Side-chain swaps in a nanobody against a GFA family protein

The target is a GFA family protein from Pseudomonadota. The site spans several strands and their neighbouring loops, where aliphatic, aromatic and charged side chains lie close together.

Target sequence: MSIEVEGDPLGVGLCHCFACQRRTGSVFAALASFAAPYKVTGTATEYGRTGDQGAKFRFRFCPVCGTNLFHTEEGYEQSSVGVAVGAFADPSFPPPQDSVYECRRHRWVRLPPGVRTYERDPT

Starting nanobody (VHH) sequence: QLQLVESGGGLVQAGGSMRLSCAASGFPDEYEMGWHRQAPGKQRELVAKIAHGYTYYDDSVKGRFTISRDNTKNTVYLQMNSLKVEDTAVYYCAAGLIQVGLGFSYWGQGTQVTVSS

Structure prediction before any mutation:
Amino acid sequence: MSIEVEGDPLGVGLCHCFACQRRTGSVFAALASFAAPYKVTGTATEYGRTGDQGAKFRFRFCPVCGTNLFHTEEGYEQSSVGVAVGAFADPSFPPPQDSVYECRRHRWVRLPPGVRTYERDPT
Amino acid sequence: QLQLVESGGGLVQAGGSMRLSCAASGFPDEYEMGWHRQAPGKQRELVAKIAHGYTYYDDSVKGRFTISRDNTKNTVYLQMNSLKVEDTAVYYCAAGLIQVGLGFSYWGQGTQVTVSS
């Protein structure tokens, strides 16, 4: 299971919501958005979830290694894709610009300077 | 909180042109902006979106519609040319954070576009 993306990420962000914490098995999700086109190869285990604002997300996991690789939103699959930053295994990957659901961030997690923060989603 | 106000809708003859505007209370680079439309009896659908220098258009409008962004005026435009009766819908401006995968979180009230034959 793999995904190929082109160009630089459109943006990089953190989400501290409990669903993201549970899905990743960590204290937040780090996600990067990429514009289409992207290419998916192989078979994925899929998990669907509806977000707090009604968006329907489909998360893809590698069935061989268990990596949460990427997700799409229904109705927007032809325009962009979200990729887990950890899937690149690259400590040089660009840092996050935004952090949402700060009300659920673990107190010992400290953000880099300049990250925009939101208590919940931006609405 | 980001607020979005659409303007520019109305009645237009088929084959005509119209420009929609969406004024935002602030336009940080972290937001993607999109235009959606909802025709009677149909689901709301993405028409066009812009994130930094990347644009996307639905196939039904490609070549006829142009989305653009003026960060100095905090405004997103949808230029609609060669309008068809099928383009009749309420058009919504929307914004969301590009990088957090939450979808579009801010929505305008909508502006009616009616294309008459």

Residues are numbered sequentially along each chain, not by an antibody scheme. All structures and outcomes here are computed predictions, and none has been measured. Each trial makes one or two swaps in the running best, the top-ranked binder so far.

1. H52R replaces a CDR2 histidine that only grazes target Leu10. The variant is predicted to perform better than the starting design. Arg52 forms a hydrogen bond to the backbone of target Leu10, probably because its longer side chain brings a donor within reach. H52R is carried forward.

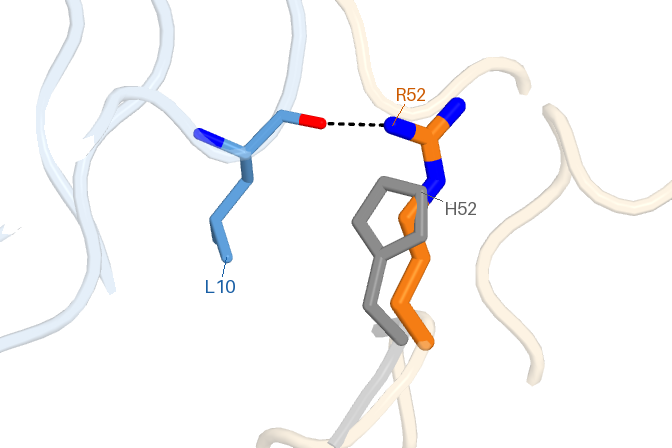
H52R beside target Leu10, with the old side chain in gray, the new one in orange and the target in blue. Throughout, dashed lines are the polar contacts of just the one model drawn; the text goes by what most predictions agree on, which may be fewer bonds.

2. L97I and V100Y both alter CDR3, where Leu97 rests against target Asp98, Tyr118 and Pro122, and binder Val100 against target Leu31, Ser33, His71 and Gly82. The predicted verdict is a severely impaired binder. No reliable pose emerges. Branching near the backbone at 97 or a large ring at 100 could spoil the fit, but the two effects cannot be separated.

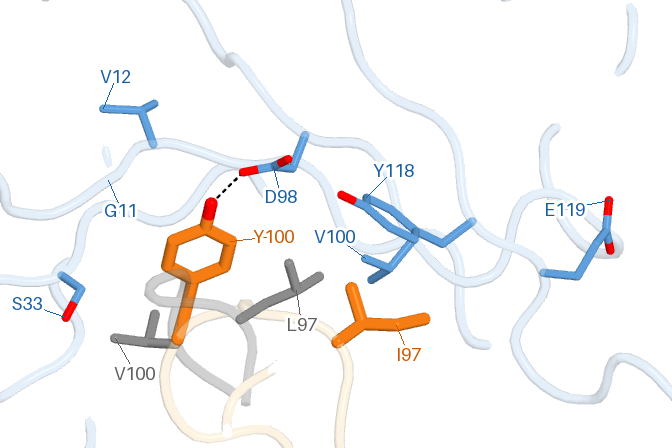
L97I and V100Y, with target residues including Ser33, Asp98 and Tyr118.

3. S105F replaces a CDR3 serine that hydrogen-bonds to target Asp121 and touches Thr123. This variant is expected to bind far less tightly than the running best. The model cannot place it with confidence, perhaps because a phenyl ring is too bulky for this polar spot at the target's C-terminus.

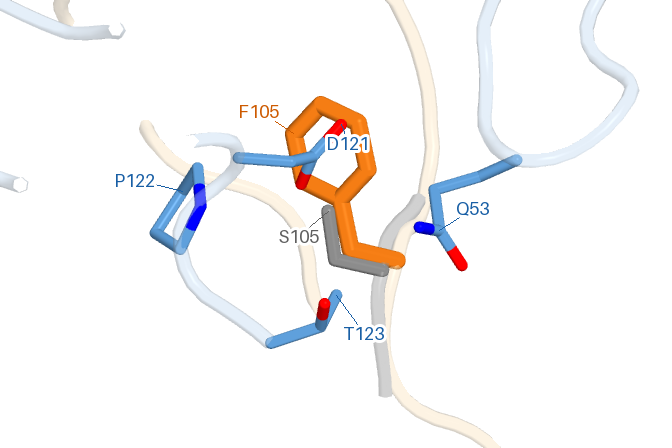
S105F laid onto the earlier design's pose, near target Asp121, Pro122 and Thr123.

4. L97W enlarges the CDR3 leucine lying against target Asp98, Tyr118 and Pro122. The model says the swap greatly weakens the interface. There is no dependable pose to inspect, but a rigid indole plausibly overfills a space that suits leucine.

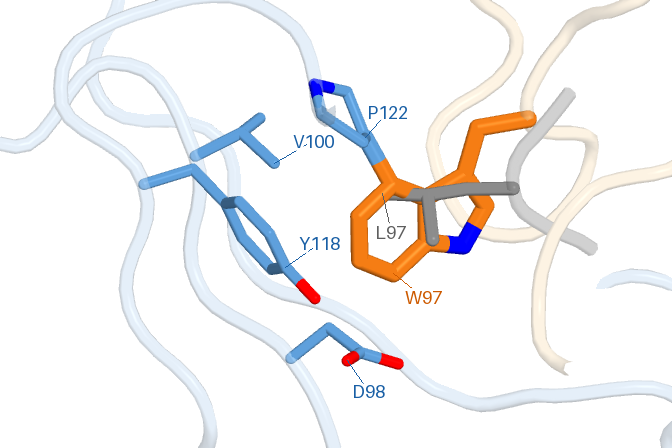
L97W among target Asp98, Val100, Tyr118 and Pro122.

5. Y31F removes the hydroxyl from a CDR1 tyrosine that brushes target Tyr118 and Pro122. The variant is predicted to perform worse than the running best. Phe31 packs against target Pro122, but hydrogen bonds disappear elsewhere, from binder Arg52 to target Leu10 and from binder Ser105 to target Asp121. The hydroxyl may therefore help indirectly, by influencing how the binder sits.

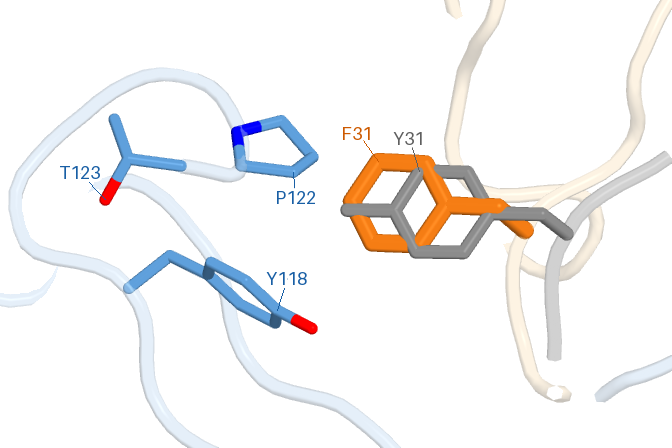
Y31F near target Tyr118, Pro122 and Thr123.

6. I98H and V100W put rings into CDR3. Ile98 touches target Leu10 and makes a backbone hydrogen bond to Ser33, while binder Val100 meets target Leu31, Ser33, His71 and Gly82. The computed verdict is an impaired binder. His98 hydrogen-bonds to target Glu73 and touches Tyr76, and Trp100 spreads over target Gly11 to Gly13, Ala32 and Ser33, bonding to Asp98. However, binder Lys49, Arg52 and Leu97 each lose a contact, suggesting that the pair gains its new partners by disturbing the existing fit.

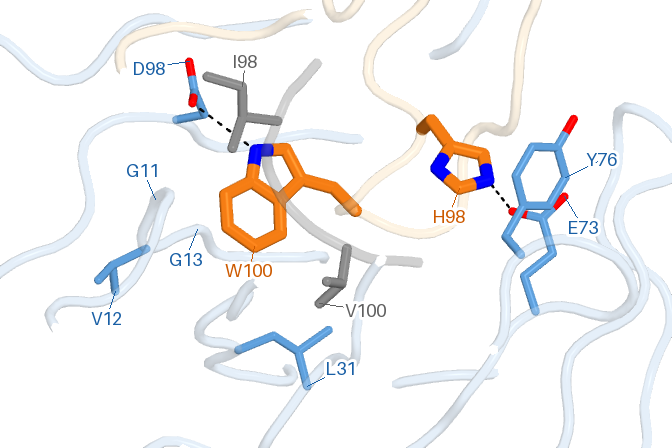
I98H and V100W, with target residues including Gly13, Glu73, Tyr76 and Asp98.

7. Y56R replaces a CDR2 tyrosine lying on target Gln78 and Ser79. Taken alone, the swap is expected to make binding much weaker. No convincing pose is found. A flat ring may cover this target loop in a way that a flexible, charged chain cannot.

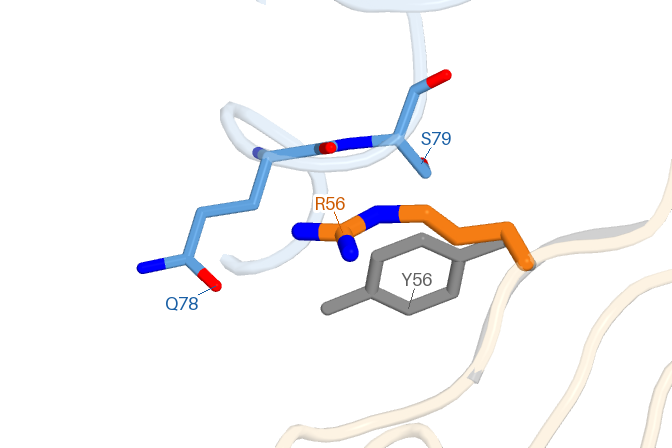
Y56R laid onto the earlier design's pose, beside target Gln78 and Ser79.

8. F104I and S105V change neighbours in CDR3. Phe104 contacts target Tyr76, and Ser105 bonds to target Asp121 and touches Thr123. The model says the pair weakens the interface sharply, and it leaves the pose unresolved. Lost aromatic packing, extra bulk at 105, or both could be responsible.

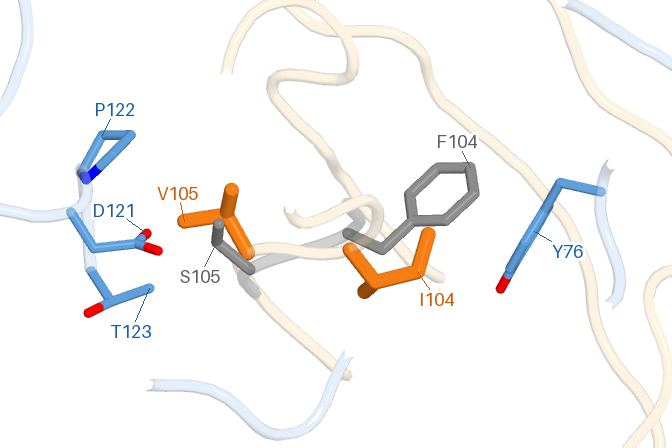
F104I and S105V laid onto the earlier design's pose, with target Tyr76, Asp121, Pro122 and Thr123.

9. L97M and F104L replace the CDR3 leucine against target Asp98, Tyr118 and Pro122 and the phenylalanine against target Tyr76. The variant is predicted to perform far worse than the running best, and its placement is uncertain. Both new side chains are hydrophobic, so shape seems to matter at one or both positions.

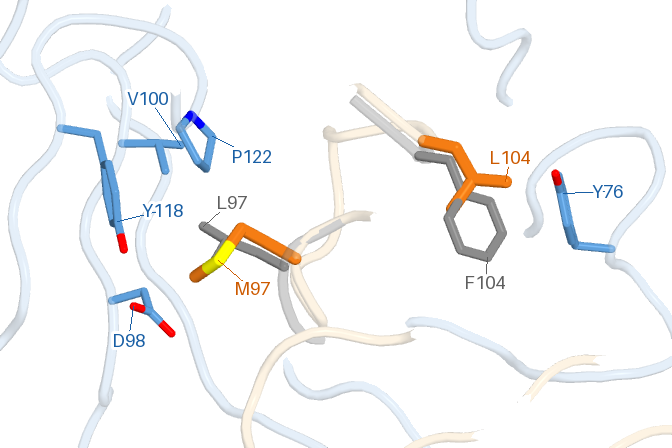
L97M and F104L, with target residues including Tyr76, Tyr118 and Pro122.

10. Y31D and I98P alter CDR1 and CDR3. Tyr31 lightly touches target Tyr118 and Pro122, while Ile98 meets target Leu10 and makes a backbone hydrogen bond to Ser33. The predicted verdict is a greatly impaired binder, without a trustworthy pose. Proline restricts the backbone and lacks an amide hydrogen, and aspartate replaces a ring with a charge, so either could be at fault.

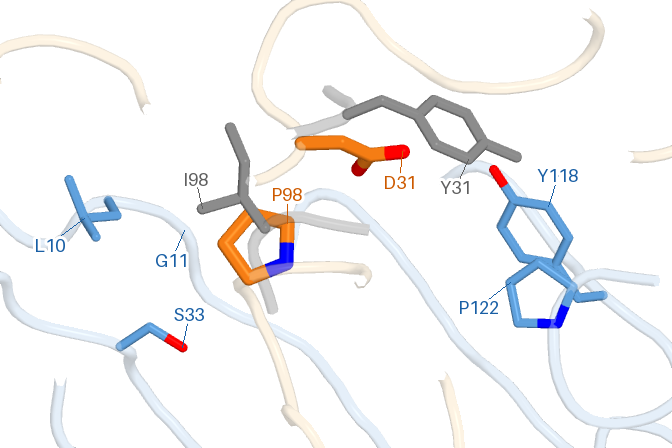
Y31D and I98P, with target residues including Leu10, Ser33, Tyr118 and Pro122.

11. L102I moves the branch point of a CDR3 side chain that contacts target Val100 and Pro122. The variant is expected to bind about as tightly as the running best, which stays unchanged. Ile102 keeps both contacts, so this patch seems to accept either isomer. Binder Ser105 loses its hydrogen bond to target Asp121 at little apparent cost.

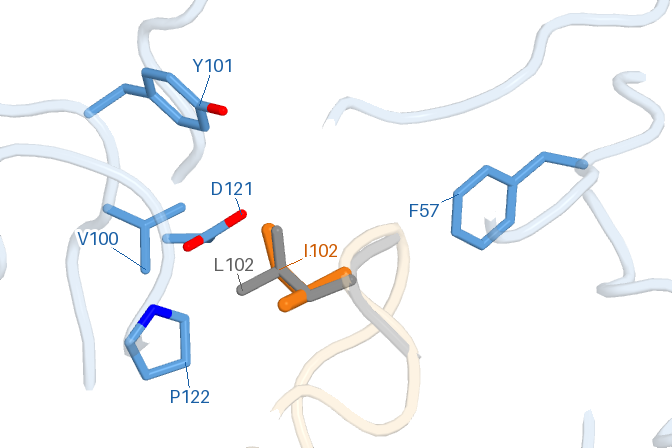
L102I, with target residues including Val100, Asp121 and Pro122.

12. G101E adds an acidic side chain to a CDR3 glycine whose backbone hydrogen-bonds to target His71. The model says the interface stays about as strong, and the swap is not kept. Glu101 forms salt bridges with target Arg23 and Arg49 and lies against Leu31, Phe57, Phe59 and His71. The cost of burying a charge may offset these gains, as may the contacts lost from binder Ile98 to target Ser33 and from binder Gln99 to target Gly13.

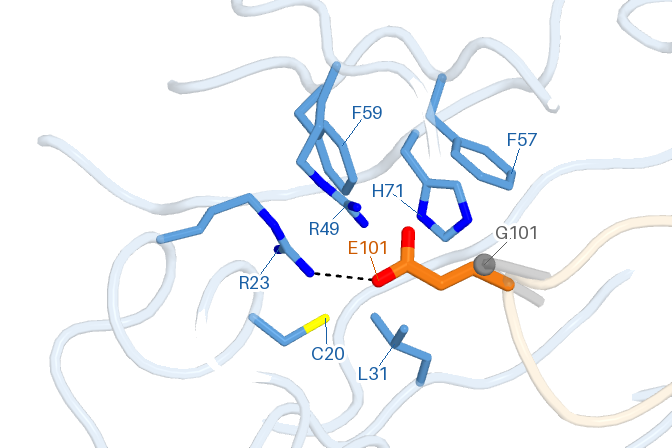
G101E, with target residues including Arg23, Arg49, Phe57 and His71.

13. R52Y replaces the CDR2 arginine that bonds to the backbone of target Leu10. The variant is predicted to perform far worse than the running best. Tyr52 finds no lasting partner, and binder Leu102 loses contact with target Pro122. As with histidine, a ring seems less able than arginine's flexible chain to reach that backbone.

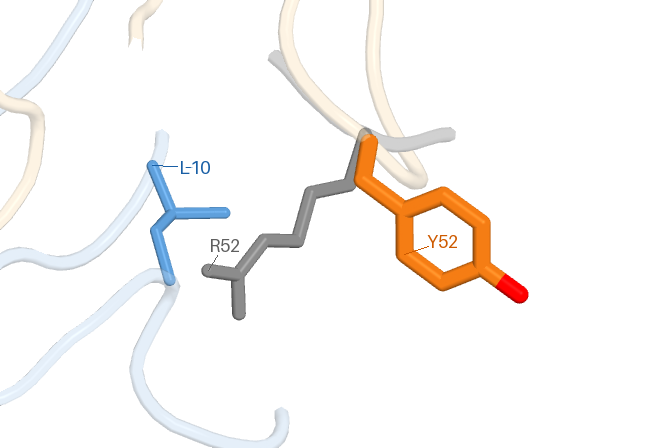
R52Y with target Leu10.

14. P28T and E30N change CDR1. Pro28 has no consistent target contact, while Glu30 forms a salt bridge with target Arg116 but also sits near the like charge of target Asp98. The computed verdict is an improved binder, and both swaps are carried forward. Asn30 hydrogen-bonds to target Asp98 and still packs against Arg116, which binder Thr28 just brushes. Relief of charge repulsion plausibly outweighs the lost salt bridge, although neither swap is tested alone.

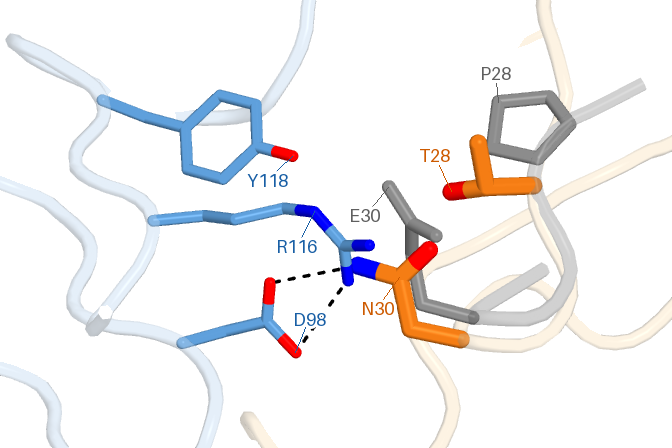
P28T and E30N near target Asp98, Arg116 and Tyr118.

15. Q99G removes a CDR3 side chain that lies along target Gly11, Val12 and Gly13 and hydrogen-bonds to Asp98. The variant is expected to bind more tightly than the running best, and Q99G is carried forward. Gly99 makes a backbone-to-backbone hydrogen bond with target Gly13, as Gln99 does in the starting design. Binder Arg52 gains a bond to target Gln97, while binder Ile98 and Val100 gain contacts with target Gly11 and Asp98, respectively. Glycine probably lets the loop settle closer to the strand.

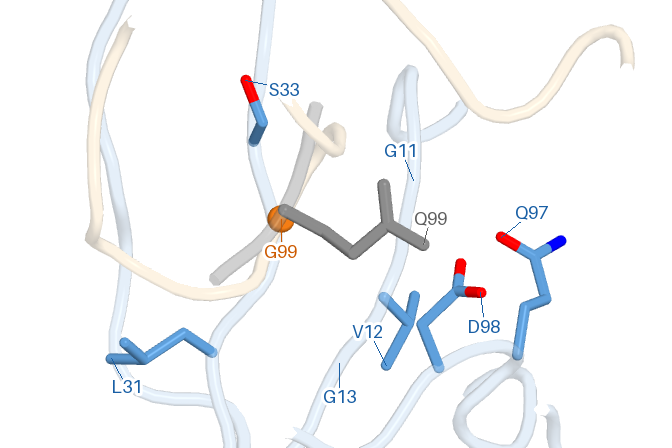
Q99G, with target residues including Gly11, Val12, Gly13 and Asp98.

16. Y54F takes the hydroxyl from a CDR2 tyrosine that touches target Ala35 and bonds to the backbone of Ser79. The model says interface strength is essentially unchanged, so tyrosine stays. Phe54 lies against target Leu10 and Ala35, and this packing may make up for the missing bond.

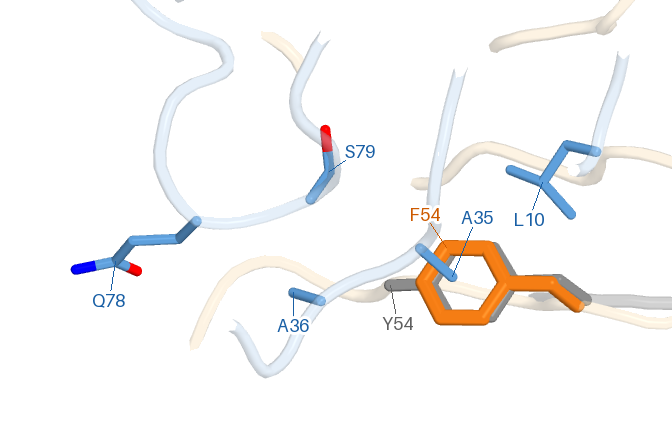
Y54F, with target residues including Leu10, Ala35 and Ser79.

17. I98L reshapes the CDR3 side chain now resting on target Leu10 and Gly11. The variant is predicted to perform on par with the running best and is not kept. Leu98 retains only the Leu10 contact, while binder Arg52 trades its bond to target Gln97 for packing against Leu10. These small changes appear to balance.

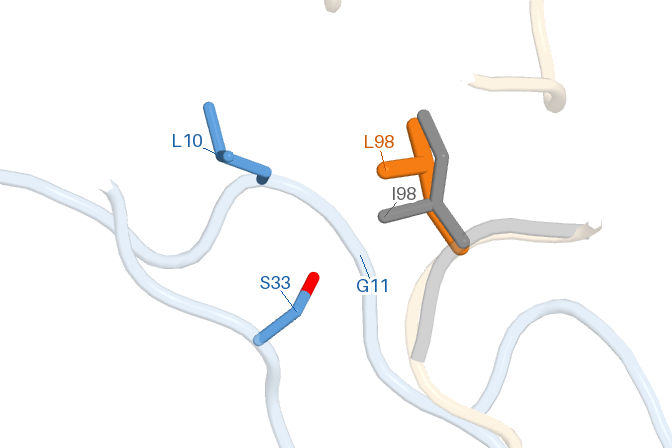
I98L near target Leu10, Gly11 and Ser33.

18. G99I replaces the CDR3 glycine whose backbone pairs with target Gly13. The predicted verdict is an impaired binder. Ile99 contacts target Gly11 to Gly13, Asp98 and Val100, but the backbone bond is gone. Elsewhere, binder Ala51 and Leu102 gain contacts while His36, Arg52 and Ile98 lose some. Like glutamine, isoleucine may be too bulky for the closest fit to the strand.

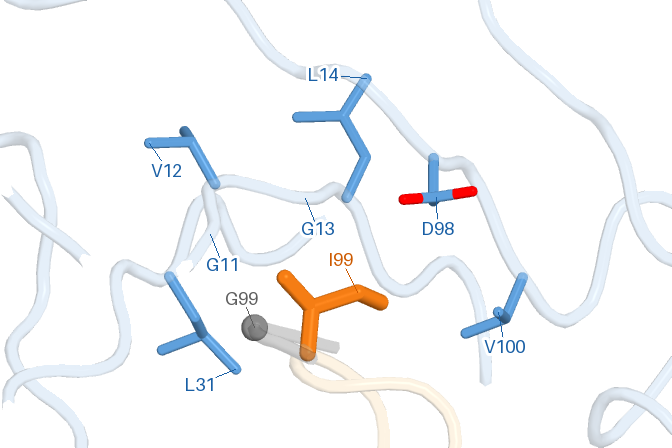
G99I, with target residues including Gly11, Gly13, Asp98 and Val100.

19. Y54N puts a small amide in place of the CDR2 tyrosine that meets target Ala35 and the Ser79 backbone. The variant is expected to bind about as tightly as the running best, which is retained. Asn54 touches target Leu10 instead. Together with Y54F, this suggests that neither the hydroxyl nor the ring is essential here.

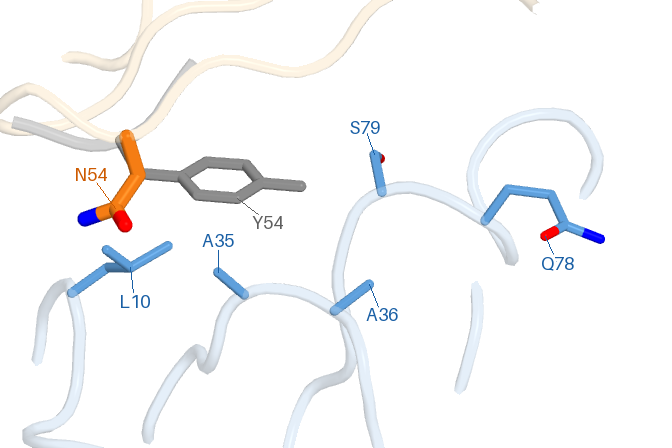
Y54N, with target residues including Leu10, Ala35 and Ser79.

The overall best design comes from trial 15 and carries P28T, E30N, H52R and Q99G. It is predicted to be far better than the start, and its interface is modelled with confidence.

Final sequence: QLQLVESGGGLVQAGGSMRLSCAASGFTDNYEMGWHRQAPGKQRELVAKIARGYTYYDDSVKGRFTISRDNTKNTVYLQMNSLKVEDTAVYYCAAGLIGVGLGFSYWGQGTQVTVSS

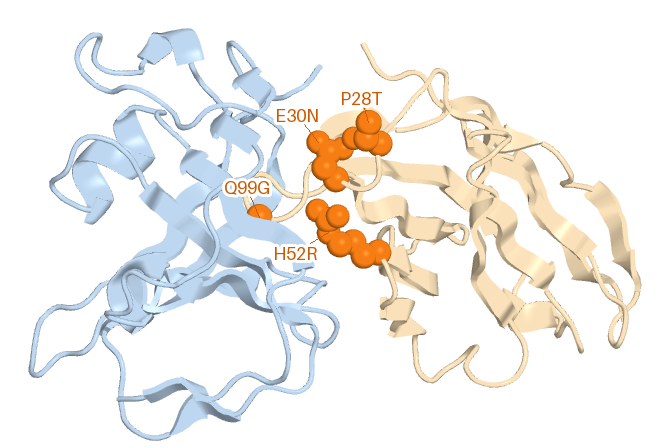
The final complex, with the target pale blue, the binder pale orange and the side chains that differ from the start as orange spheres.

The predictions favor a binder that reaches the target's backbone: arginine at binder position 52 for target Leu10, and glycine at 99 for a close approach to target Gly13. Near target Asp98 and Arg116 they favor neutral Asn30 over glutamate, a change tested only alongside Thr28.

Around these, the favored design sets binder Leu97 against target Tyr118 and Pro122, and binder His36, Leu46 and Phe104 around target Tyr76. Binder Lys49 and Tyr56 meet the target from Gln78 to Ser80, while a small Ser105 and Tyr106 hold its C-terminal end. Aliphatic side chains fill binder positions 98, 100 and 102, with leucine and isoleucine about equal at 98 and 102. Position 54 is tolerant, and 101 accepts glutamate without gain.

The predictions disfavor rings at 52, bulk at 99, large aromatics at 97 or 105, arginine at 56 and loss of the Tyr31 hydroxyl. Aromatics at 100 and aliphatics at 104 also fare poorly, though only paired swaps test them. Added contacts are no guarantee of a predicted gain, especially when they displace existing ones.